Mutating a nanobody against a putative Se/S carrier protein-like domain

The target was a putative Se/S carrier protein-like domain-containing protein from Photobacterium, possibly just one domain of it. The site spanned two helices, a short stretch of strand and the adjoining loops, where leucines lay among charged and polar side chains.

Target sequence: MEDSVTYIITFNSSHQALKAESKLKKAALLPKLISSPRAISSKCGFCIALEKCDWPNMTDTLKQLNVEYTHLYTRKLLNGVKHYDQQD

Starting nanobody: QVQLVESGGGLVQAGGSLRLSCAASGSISSFKLSGWYRQAPGKERELVAAILSDGDTNYADSVKGRFTISRDNAKNTVYLQMNSLKPEDTAVYYCNFGRVVYGPEYYRIERYWGKGTPVTVSS

The two are predicted to dock like this:
């Protein structure tokens, strides 16, 4: 049993997601393009995960990087079950 | 580890200009994130302008066309040129540098903030 926190960023289009991935990489963050989880309503089939990121002010960082996105979630693993919490 | 010294603030009449400087005590080459924030009394701190190490910039809508951010890595300094100043630009202005620090299990965004330089724009 473990608690795990990951940021999930959602988008309106794959184009928006690819631009976001590029900007995050330029800032030395470690974005991972993933299939959108079923628990998250999204118009785009892709999201970005930021795994193993210490709890920074991610909303502020996304603003500073001028990343266009729809929503920011945290994902936690509680007893092997994924829980998503919308941060915006 | 890095000390930031802000300068260039003060009192100015509406329509005037100021140039803010933020000089770092050491090399800023490791900081991919930099920018200026401001906080007016009773308001939240807000992003004014950001510049990435590759030269990409971002501006708050309220300052677009009036403010210009620039970065001089050789002088370890970030600048904010503020033109056509308005009373609503009155705030304490803070510079910020940020970088990603990789650890064995987690990575984080490490941030350094200046002490702030007050700007007052009178009508």
């Amino acid at each position: 049993m473990e608690d795990s926190v990951t940021y999930i960023i959602t988008f309106n289009s794959s184009h928006q997601a690819l631009k976001a991935e590029s900007k995050l990489k330029k800032a030395a963050l470690l974005p991972k393009l993933i299939s959108s989880p079923r628990a998250i309503s999204s118009k785009c089939g892709f999201c970005i995960a930021l795994e193993k990121c210490d709890w920074p002010n991610m909303t502020d960082t996304l603003k500073q990087l001028n990343v266009e996105y729809t929503h920011l979630y945290t994902r936690k693993l509680l007893n092997g079950v994924k829980h998503y919490d919308q941060q915006d | 580890q890095v000390q930031l010294v802000e300068s260039g603030g003060g009192l100015v009449q509406a329509g005037g200009s100021l140039r803010l400087s933020c000089a770092a005590s050491g090399s800023i080459s490791s900081f991919k994130l930099s920018g200026w924030y401001r906080q007016a009394p009773g308001k939240e701190r807000e992003l004014v302008a950001a510049i990435l190490s590759d030269g990409d910039t971002n501006y708050a809508d309220s300052v677009k066309g009036r403010f210009t951010i620039s970065r001089d890595n050789a002088k370890n300094t970030v600048y904010l040129q503020m033109n056509s100043l308005k009373p609503e630009d009155t705030a304490v202005y803070y510079c910020n540098f940020g970088r990603v620090v990789y650890g064995p299990e987690y990575y984080r965004i490490e941030r350094y903030w200046g002490k702030g330089t007050p700007v007052t724009v009178s009508s």

All structures and binding outcomes here came from computation, and none was measured. Residues are numbered sequentially along each chain, not by an antibody scheme. Every mutation was in the nanobody, and each design was made from, and compared with, the best so far, called the parent sequence.

1. Arginine 108 to asparagine with isoleucine 109 to phenylalanine, in CDR3, left predicted binding about the same. Asn108 lay against target Asp54, as the arginine had. Phe109 traded target Leu29 and Thr61 for Trp55, perhaps an even exchange of packing. The parent sequence stayed.

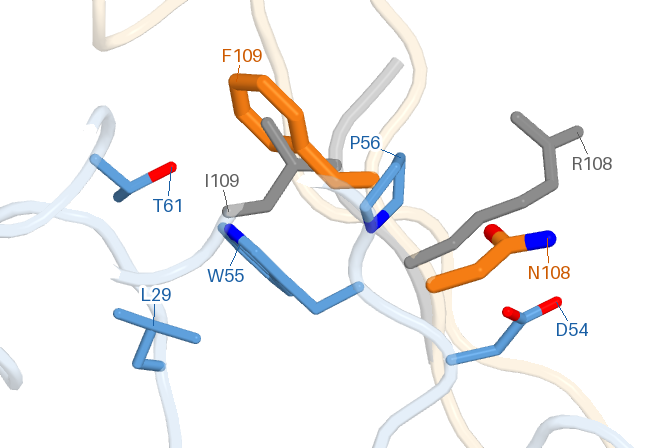
Arginine 108 to asparagine and isoleucine 109 to phenylalanine near target Leu29, Asp54, Trp55 and Thr61, with old side chains gray, new ones orange and target residues blue. The close-ups each come from a single predicted structure, whose polar contacts are dashed; the discussion ignores those that don't recur across predictions.

2. After asparagine 58 to glutamate and tyrosine 106 to phenylalanine, the modelled interface was far less stable, with no reliable pose. In CDR2, Asn58 had hydrogen-bonded to the backbone of target Lys63, while Tyr106 had rested on target Lys52. Glutamate lacks the amide's donor group, which may have mattered.

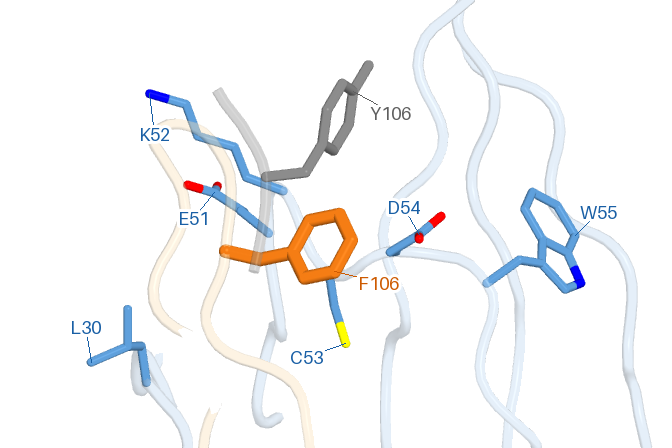
Tyrosine 106 to phenylalanine, laid onto the parent's pose, near target Lys52 and Asp54.

3. For leucine 52 to serine with tyrosine 102 to proline, the prediction was greatly impaired binding. No convincing complex formed. Leu52 had covered target Leu65, and Tyr102 had packed on target Leu30 and bonded to the Ala28 backbone. Proline probably could not replace that ring, and may have distorted CDR3.

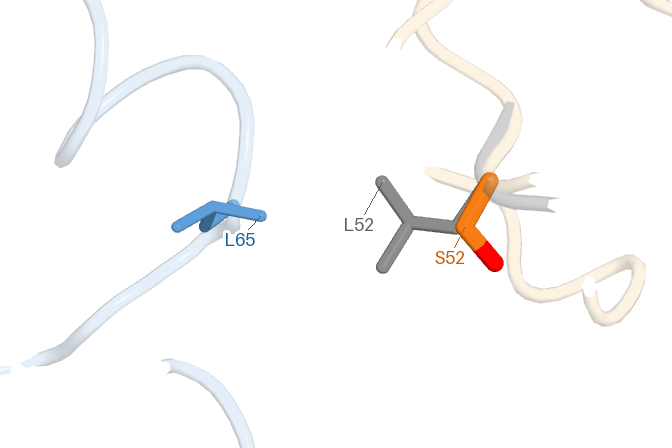
Leucine 52 to serine, laid onto the parent's pose, beside target Leu65.

4. With asparagine 96 to tyrosine and tyrosine 106 to glutamine, predicted affinity fell sharply. Tyr96 pressed on target Gln64, which the asparagine had only grazed, and Gln106 still met target Lys52. Binder Arg111, however, lost its salt bridge to target Asp60, possibly displaced by the new ring.

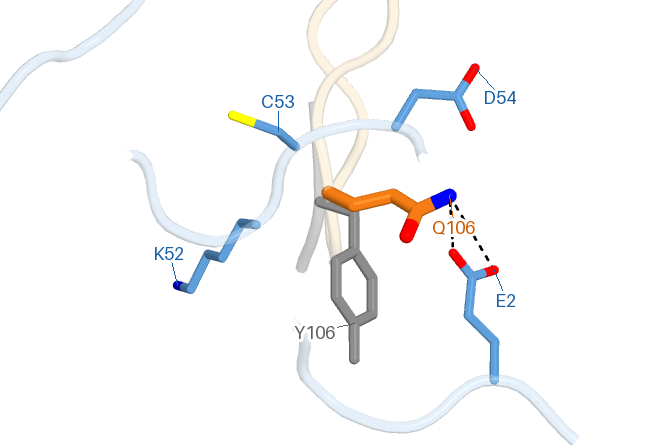
Tyrosine 106 to glutamine near target Glu2, Lys52 and Asp54.

5. What followed lysine 32 to glutamate and tyrosine 102 to arginine was a large drop in computed binding, and the pose became uncertain. Lys32, in CDR1, had lain over target Ala27 and Ala28. Reversing its charge could have hurt, as could losing the Tyr102 ring from target Leu30.

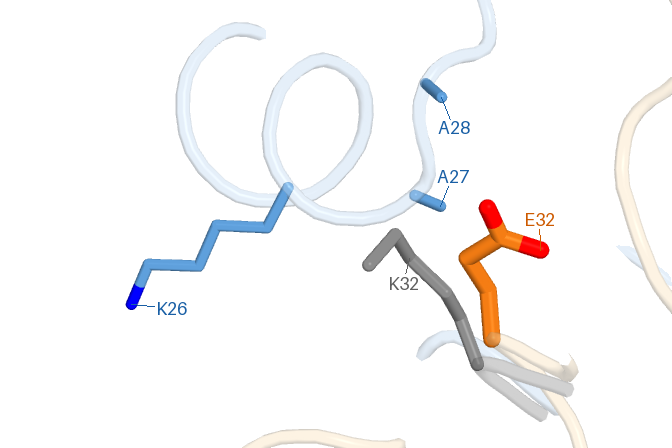
Lysine 32 to glutamate near target Lys26, Ala27 and Ala28.

6. The design with glutamate 105 to tyrosine and arginine 111 to threonine came out ahead in predicted affinity and became the parent sequence. Position 105 still only brushed target Lys52. Thr111 packed on target Trp55, giving up the arginine's bonds to Asp60, Thr61 and Gln64. Binder Tyr106 gained a hydrogen bond to target Glu2, while binder Tyr37 left target Asp60. These contacts did not readily explain the gain.

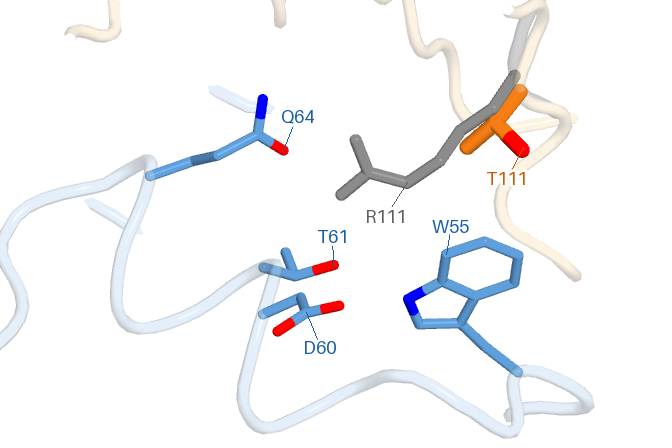
Arginine 111 to threonine among target Trp55, Asp60, Thr61 and Gln64.

7. Aspartate 56 to serine with isoleucine 109 to histidine greatly worsened predicted binding and left no dependable pose. Asp56 had formed a salt bridge with target Lys26, and Ile109 had nestled among target Leu29, Trp55 and Thr61. The lost charge or a poorly fitting imidazole might have been responsible.

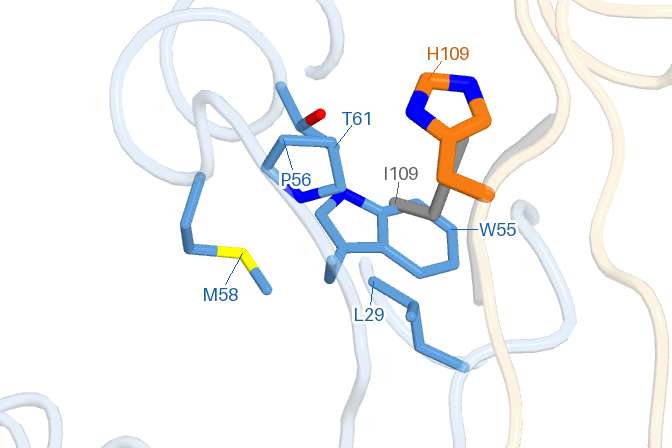
Isoleucine 109 to histidine among target Leu29, Trp55 and Thr61.

8. The modelled interface after leucine 52 to threonine and tyrosine 106 to threonine was more stable, and both were carried forward. Thr52 drew back from target Leu65, and Thr106 kept target Lys52 and Asp54 but lost Glu2. Binder Tyr37 regained target Asp60, and binder Asp56 switched from target Lys26 to Lys23. The smaller side chains may have let the nanobody settle better.

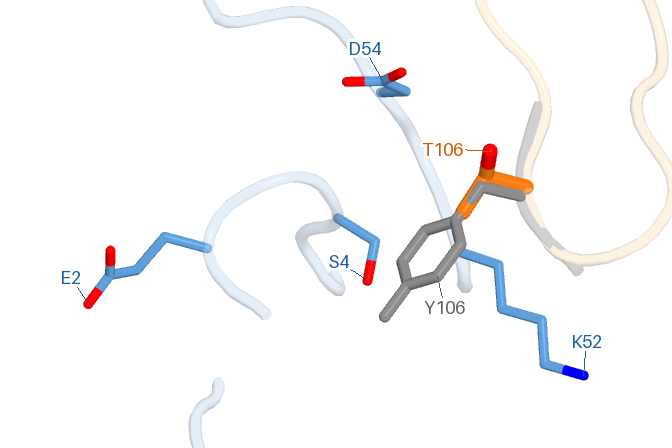
Tyrosine 106 to threonine near target Glu2, Lys52 and Asp54.

9. For asparagine 58 to aspartate, threonine 106 to glycine and tyrosine 107 to arginine, modelling gave severely impaired binding, without a credible pose. Tyr107 had packed against target Leu29, Leu30, Lys52, Cys53 and Trp55, its main chain pairing with Lys52 and Asp54. Glycine may have loosened this segment, and aspartate removed the amide that had reached target Lys63.

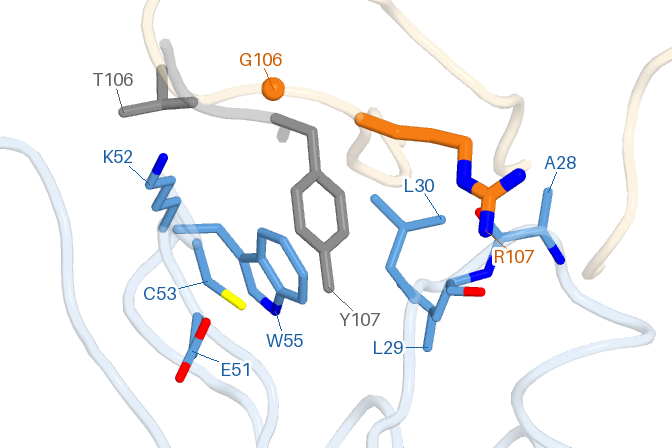
Tyrosine 107 to arginine and threonine 106 to glycine, laid onto the parent's pose, near target Leu29, Leu30 and Lys52.

10. Predicted affinity for tyrosine 105 to leucine with tyrosine 107 to phenylalanine went down steeply. Position 105 stayed peripheral. Phe107 kept the main-chain pairing but lost target Leu30 and Trp55, including the hydrogen bond to the Leu30 backbone, and binder Tyr37 left target Asp60. The tyrosine hydroxyl plausibly held the ring in place, though it was not tested alone.

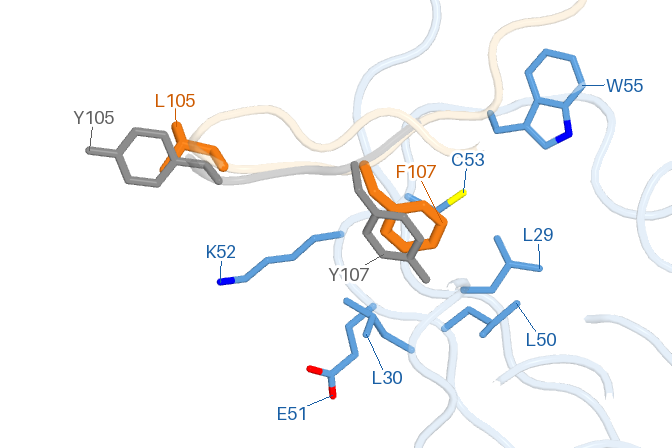
Tyrosine 107 to phenylalanine and tyrosine 105 to leucine near target Leu29, Leu30, Lys52 and Trp55.

11. With threonine 106 to leucine and arginine 108 to leucine, computed binding dropped heavily and no placement was convincing. Both original residues had touched target Asp54, and Thr106 also Lys52. Leucines presumably suited this charged surface poorly.

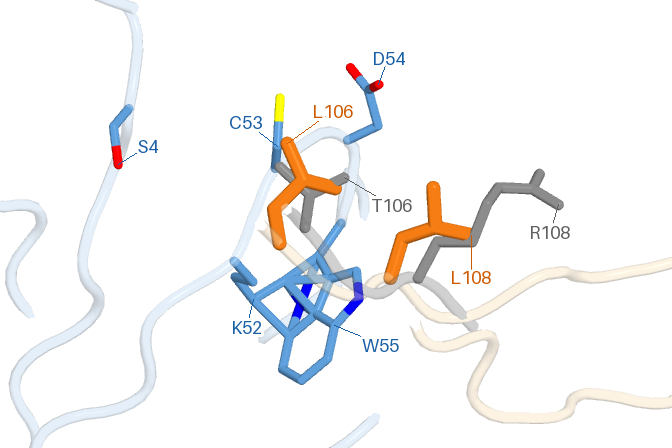
Threonine 106 to leucine and arginine 108 to leucine near target Lys52 and Asp54.

12. Against the parent sequence, lysine 32 to alanine with tyrosine 107 to glycine came out far behind in predicted affinity. The pose was unresolved. Lys32 had touched only target Ala27, so removing the extensively packed Tyr107 ring seemed the likelier cause.

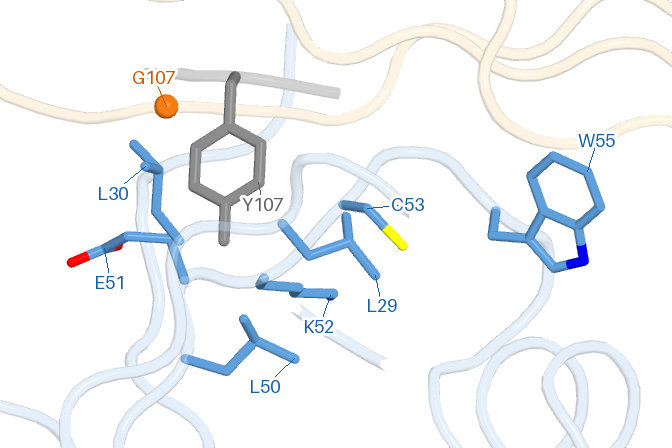
Tyrosine 107 to glycine near target Leu29, Leu30, Cys53 and Trp55.

13. Threonine 52 to methionine, tyrosine 105 to glutamate and threonine 106 to aspartate together made predicted binding much worse. The nanobody shifted, and none of these positions held a lasting contact. Binder Tyr37 lost its bond to target Asp60, and binder Asp56 its bridge to target Lys23. Repulsion between Asp106 and target Asp54 may have contributed.

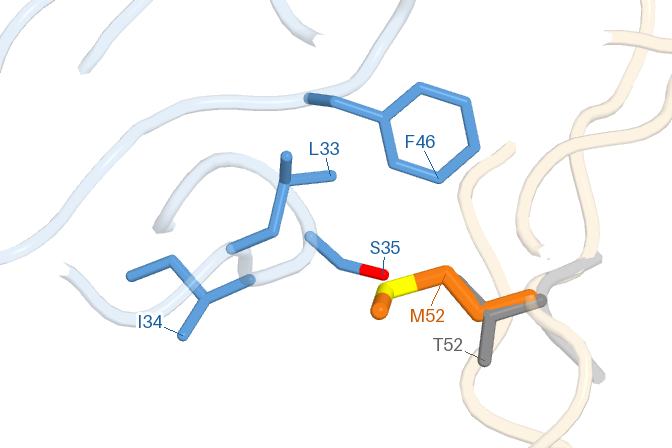
Threonine 52 to methionine, with the old binder laid onto the new pose, near target Leu33, Ile34, Ser35 and Phe46.

14. After asparagine 96 to glutamate, isoleucine 109 to glutamine and threonine 111 to arginine, the computed interface was more stable, giving a new parent sequence. Glu96 hydrogen-bonded to target Gln64. Gln109 gave up target Leu29 but stayed on Trp55, bonded to Thr61 and paired its backbone with Asp54. Arg111, no longer a threonine out of steady reach, restored the salt bridge to target Asp60. This polar network apparently outweighed losses elsewhere, including the bridge to target Lys23.

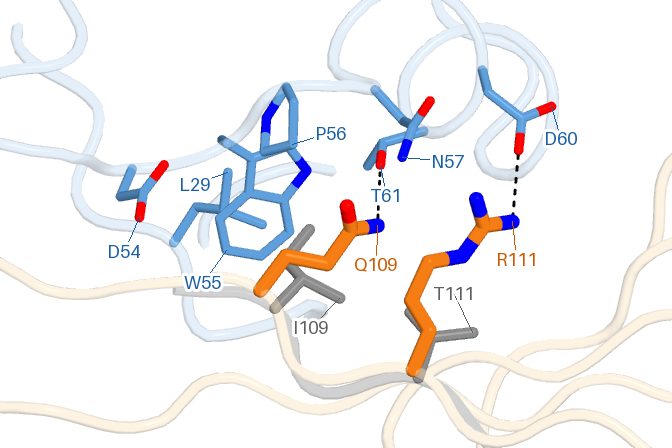
Isoleucine 109 to glutamine and threonine 111 to arginine near target Asp54, Trp55, Asp60 and Thr61.

15. For tyrosine 107 to arginine with glutamine 109 to isoleucine, the model indicated impaired binding. Arg107 kept the main-chain pairing and bonded to the backbone of target Leu29 and Glu51, but of the tyrosine's packing only Cys53 remained. Ile109 retained target Trp55 without the bonds to Asp54 and Thr61. Both losses probably counted.

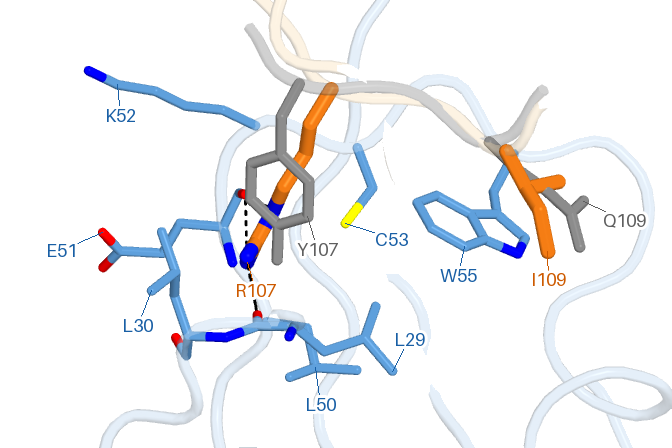
Tyrosine 107 to arginine and glutamine 109 to isoleucine near target Leu29, Glu51, Cys53 and Trp55.

16. Predicted affinity for asparagine 58 to serine with valine 100 to methionine went down. Ser58 bonded to the backbone of target Gln64 instead of Lys63 and left Asn66. Met100 added target Leu29 to Ala28 and Trp55, but may have crowded binder Tyr102 and Tyr107, which both lost interactions with target Leu30. Regained salt bridges to target Lys26 evidently did not compensate.

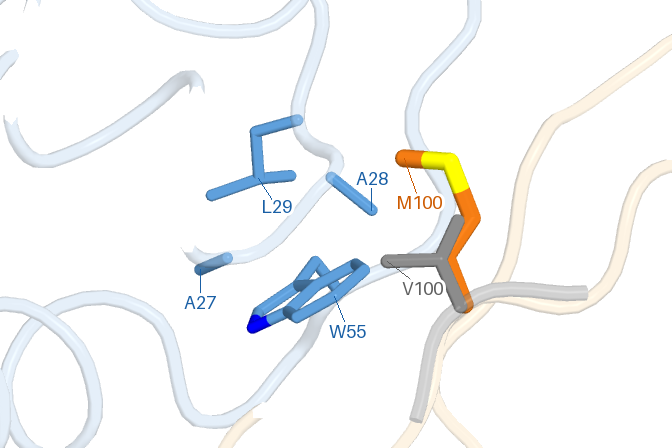
Valine 100 to methionine among target Ala28, Leu29 and Trp55.

17. With leucine 33 to phenylalanine, asparagine 58 to aspartate and tyrosine 107 to glycine, expected binding fell a long way, and no trustworthy pose emerged. Leu33 had fitted against target Gln64 and Leu65. With the Asn58 amide and Tyr107 ring also gone, the phenylalanine could not be judged separately.

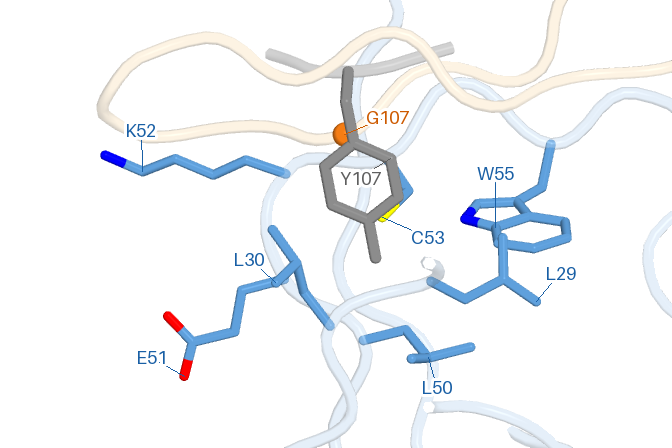
Tyrosine 107 to glycine near target Leu29, Leu30, Lys52 and Trp55.

18. The design with aspartate 54 to serine, asparagine 58 to methionine and valine 100 to asparagine trailed far behind in predicted affinity and lacked a settled pose. Binder Asp54 had hardly reached target Lys26. More likely causes were methionine's inability to replace the bond to target Lys63, and a polar group where Val100 had packed on target Ala28 and Trp55.

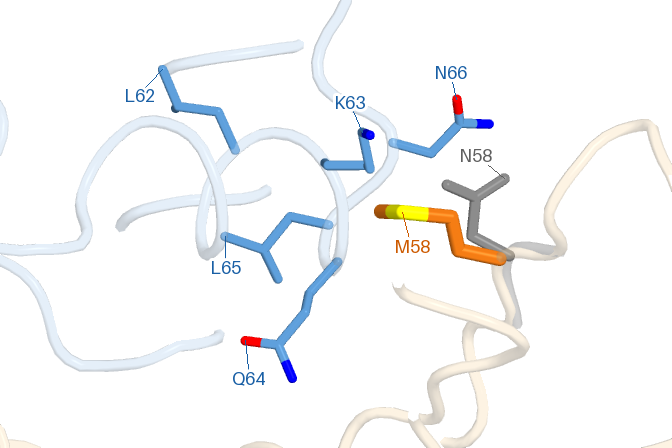
Asparagine 58 to methionine, laid onto the parent's pose, near target Lys63, Gln64 and Asn66.

19. Threonine 106 to glutamine with tyrosine 107 to glutamine worsened predicted binding. Position 106 still lay on target Lys52. Gln107 kept the main-chain pairing and target Cys53, and bonded to the Glu51 backbone, but abandoned Leu29, Leu30 and Trp55. Again, backbone bonds seemed unable to make up for the missing ring.

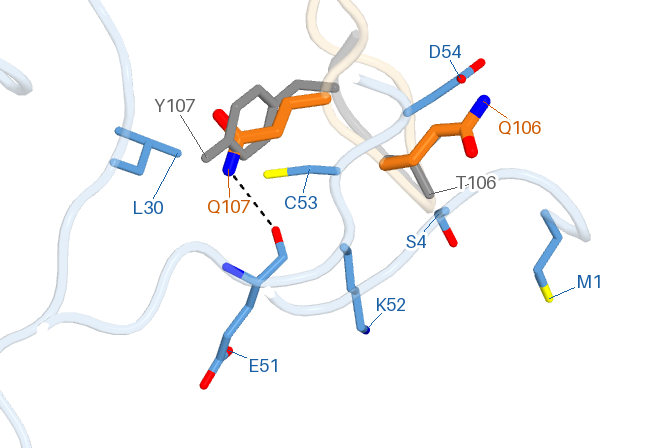
Tyrosine 107 to glutamine and threonine 106 to glutamine near target Leu30, Glu51, Lys52 and Cys53.

Design 14 was the best overall, with a confidently modelled interface and far better predicted binding than the start. It carried Thr52, Glu96, Tyr105, Thr106 and Gln109, with Arg111 restored.

Final nanobody: QVQLVESGGGLVQAGGSLRLSCAASGSISSFKLSGWYRQAPGKERELVAAITSDGDTNYADSVKGRFTISRDNAKNTVYLQMNSLKPEDTAVYYCEFGRVVYGPYTYRQERYWGKGTPVTVSS

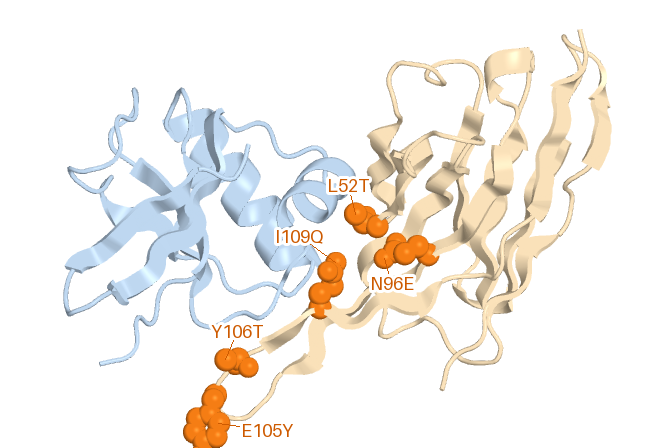
The final complex, with the target pale blue, the binder pale orange and side chains that differ from the start as orange spheres.

The predictions favored a CDR3 paired along the target backbone at Lys52 and Asp54, with tyrosine at binder position 107 covering target Leu29, Leu30 and Trp55 and bonding to the Leu30 backbone. Beside it, binder Tyr102 and a compact Val100 covered the target's Ala28 loop. Along the helix from target Asp60 to Leu65, they favored mostly polar partners: binder Gln109 for Thr61, Arg111 and Tyr37 for Asp60, Glu96 for Gln64 and Asn58 for the Lys63 backbone, with Leu33 packing on Leu65. Threonines suited binder positions 52 and 106, and salt bridges to target Lys23 or Lys26 appeared dispensable.

The predictions argued against replacing binder Tyr107, Tyr102 or Asn58, or putting leucines against target Lys52 and Asp54. Since mutations always came in combination, each of these preferences remained an inference.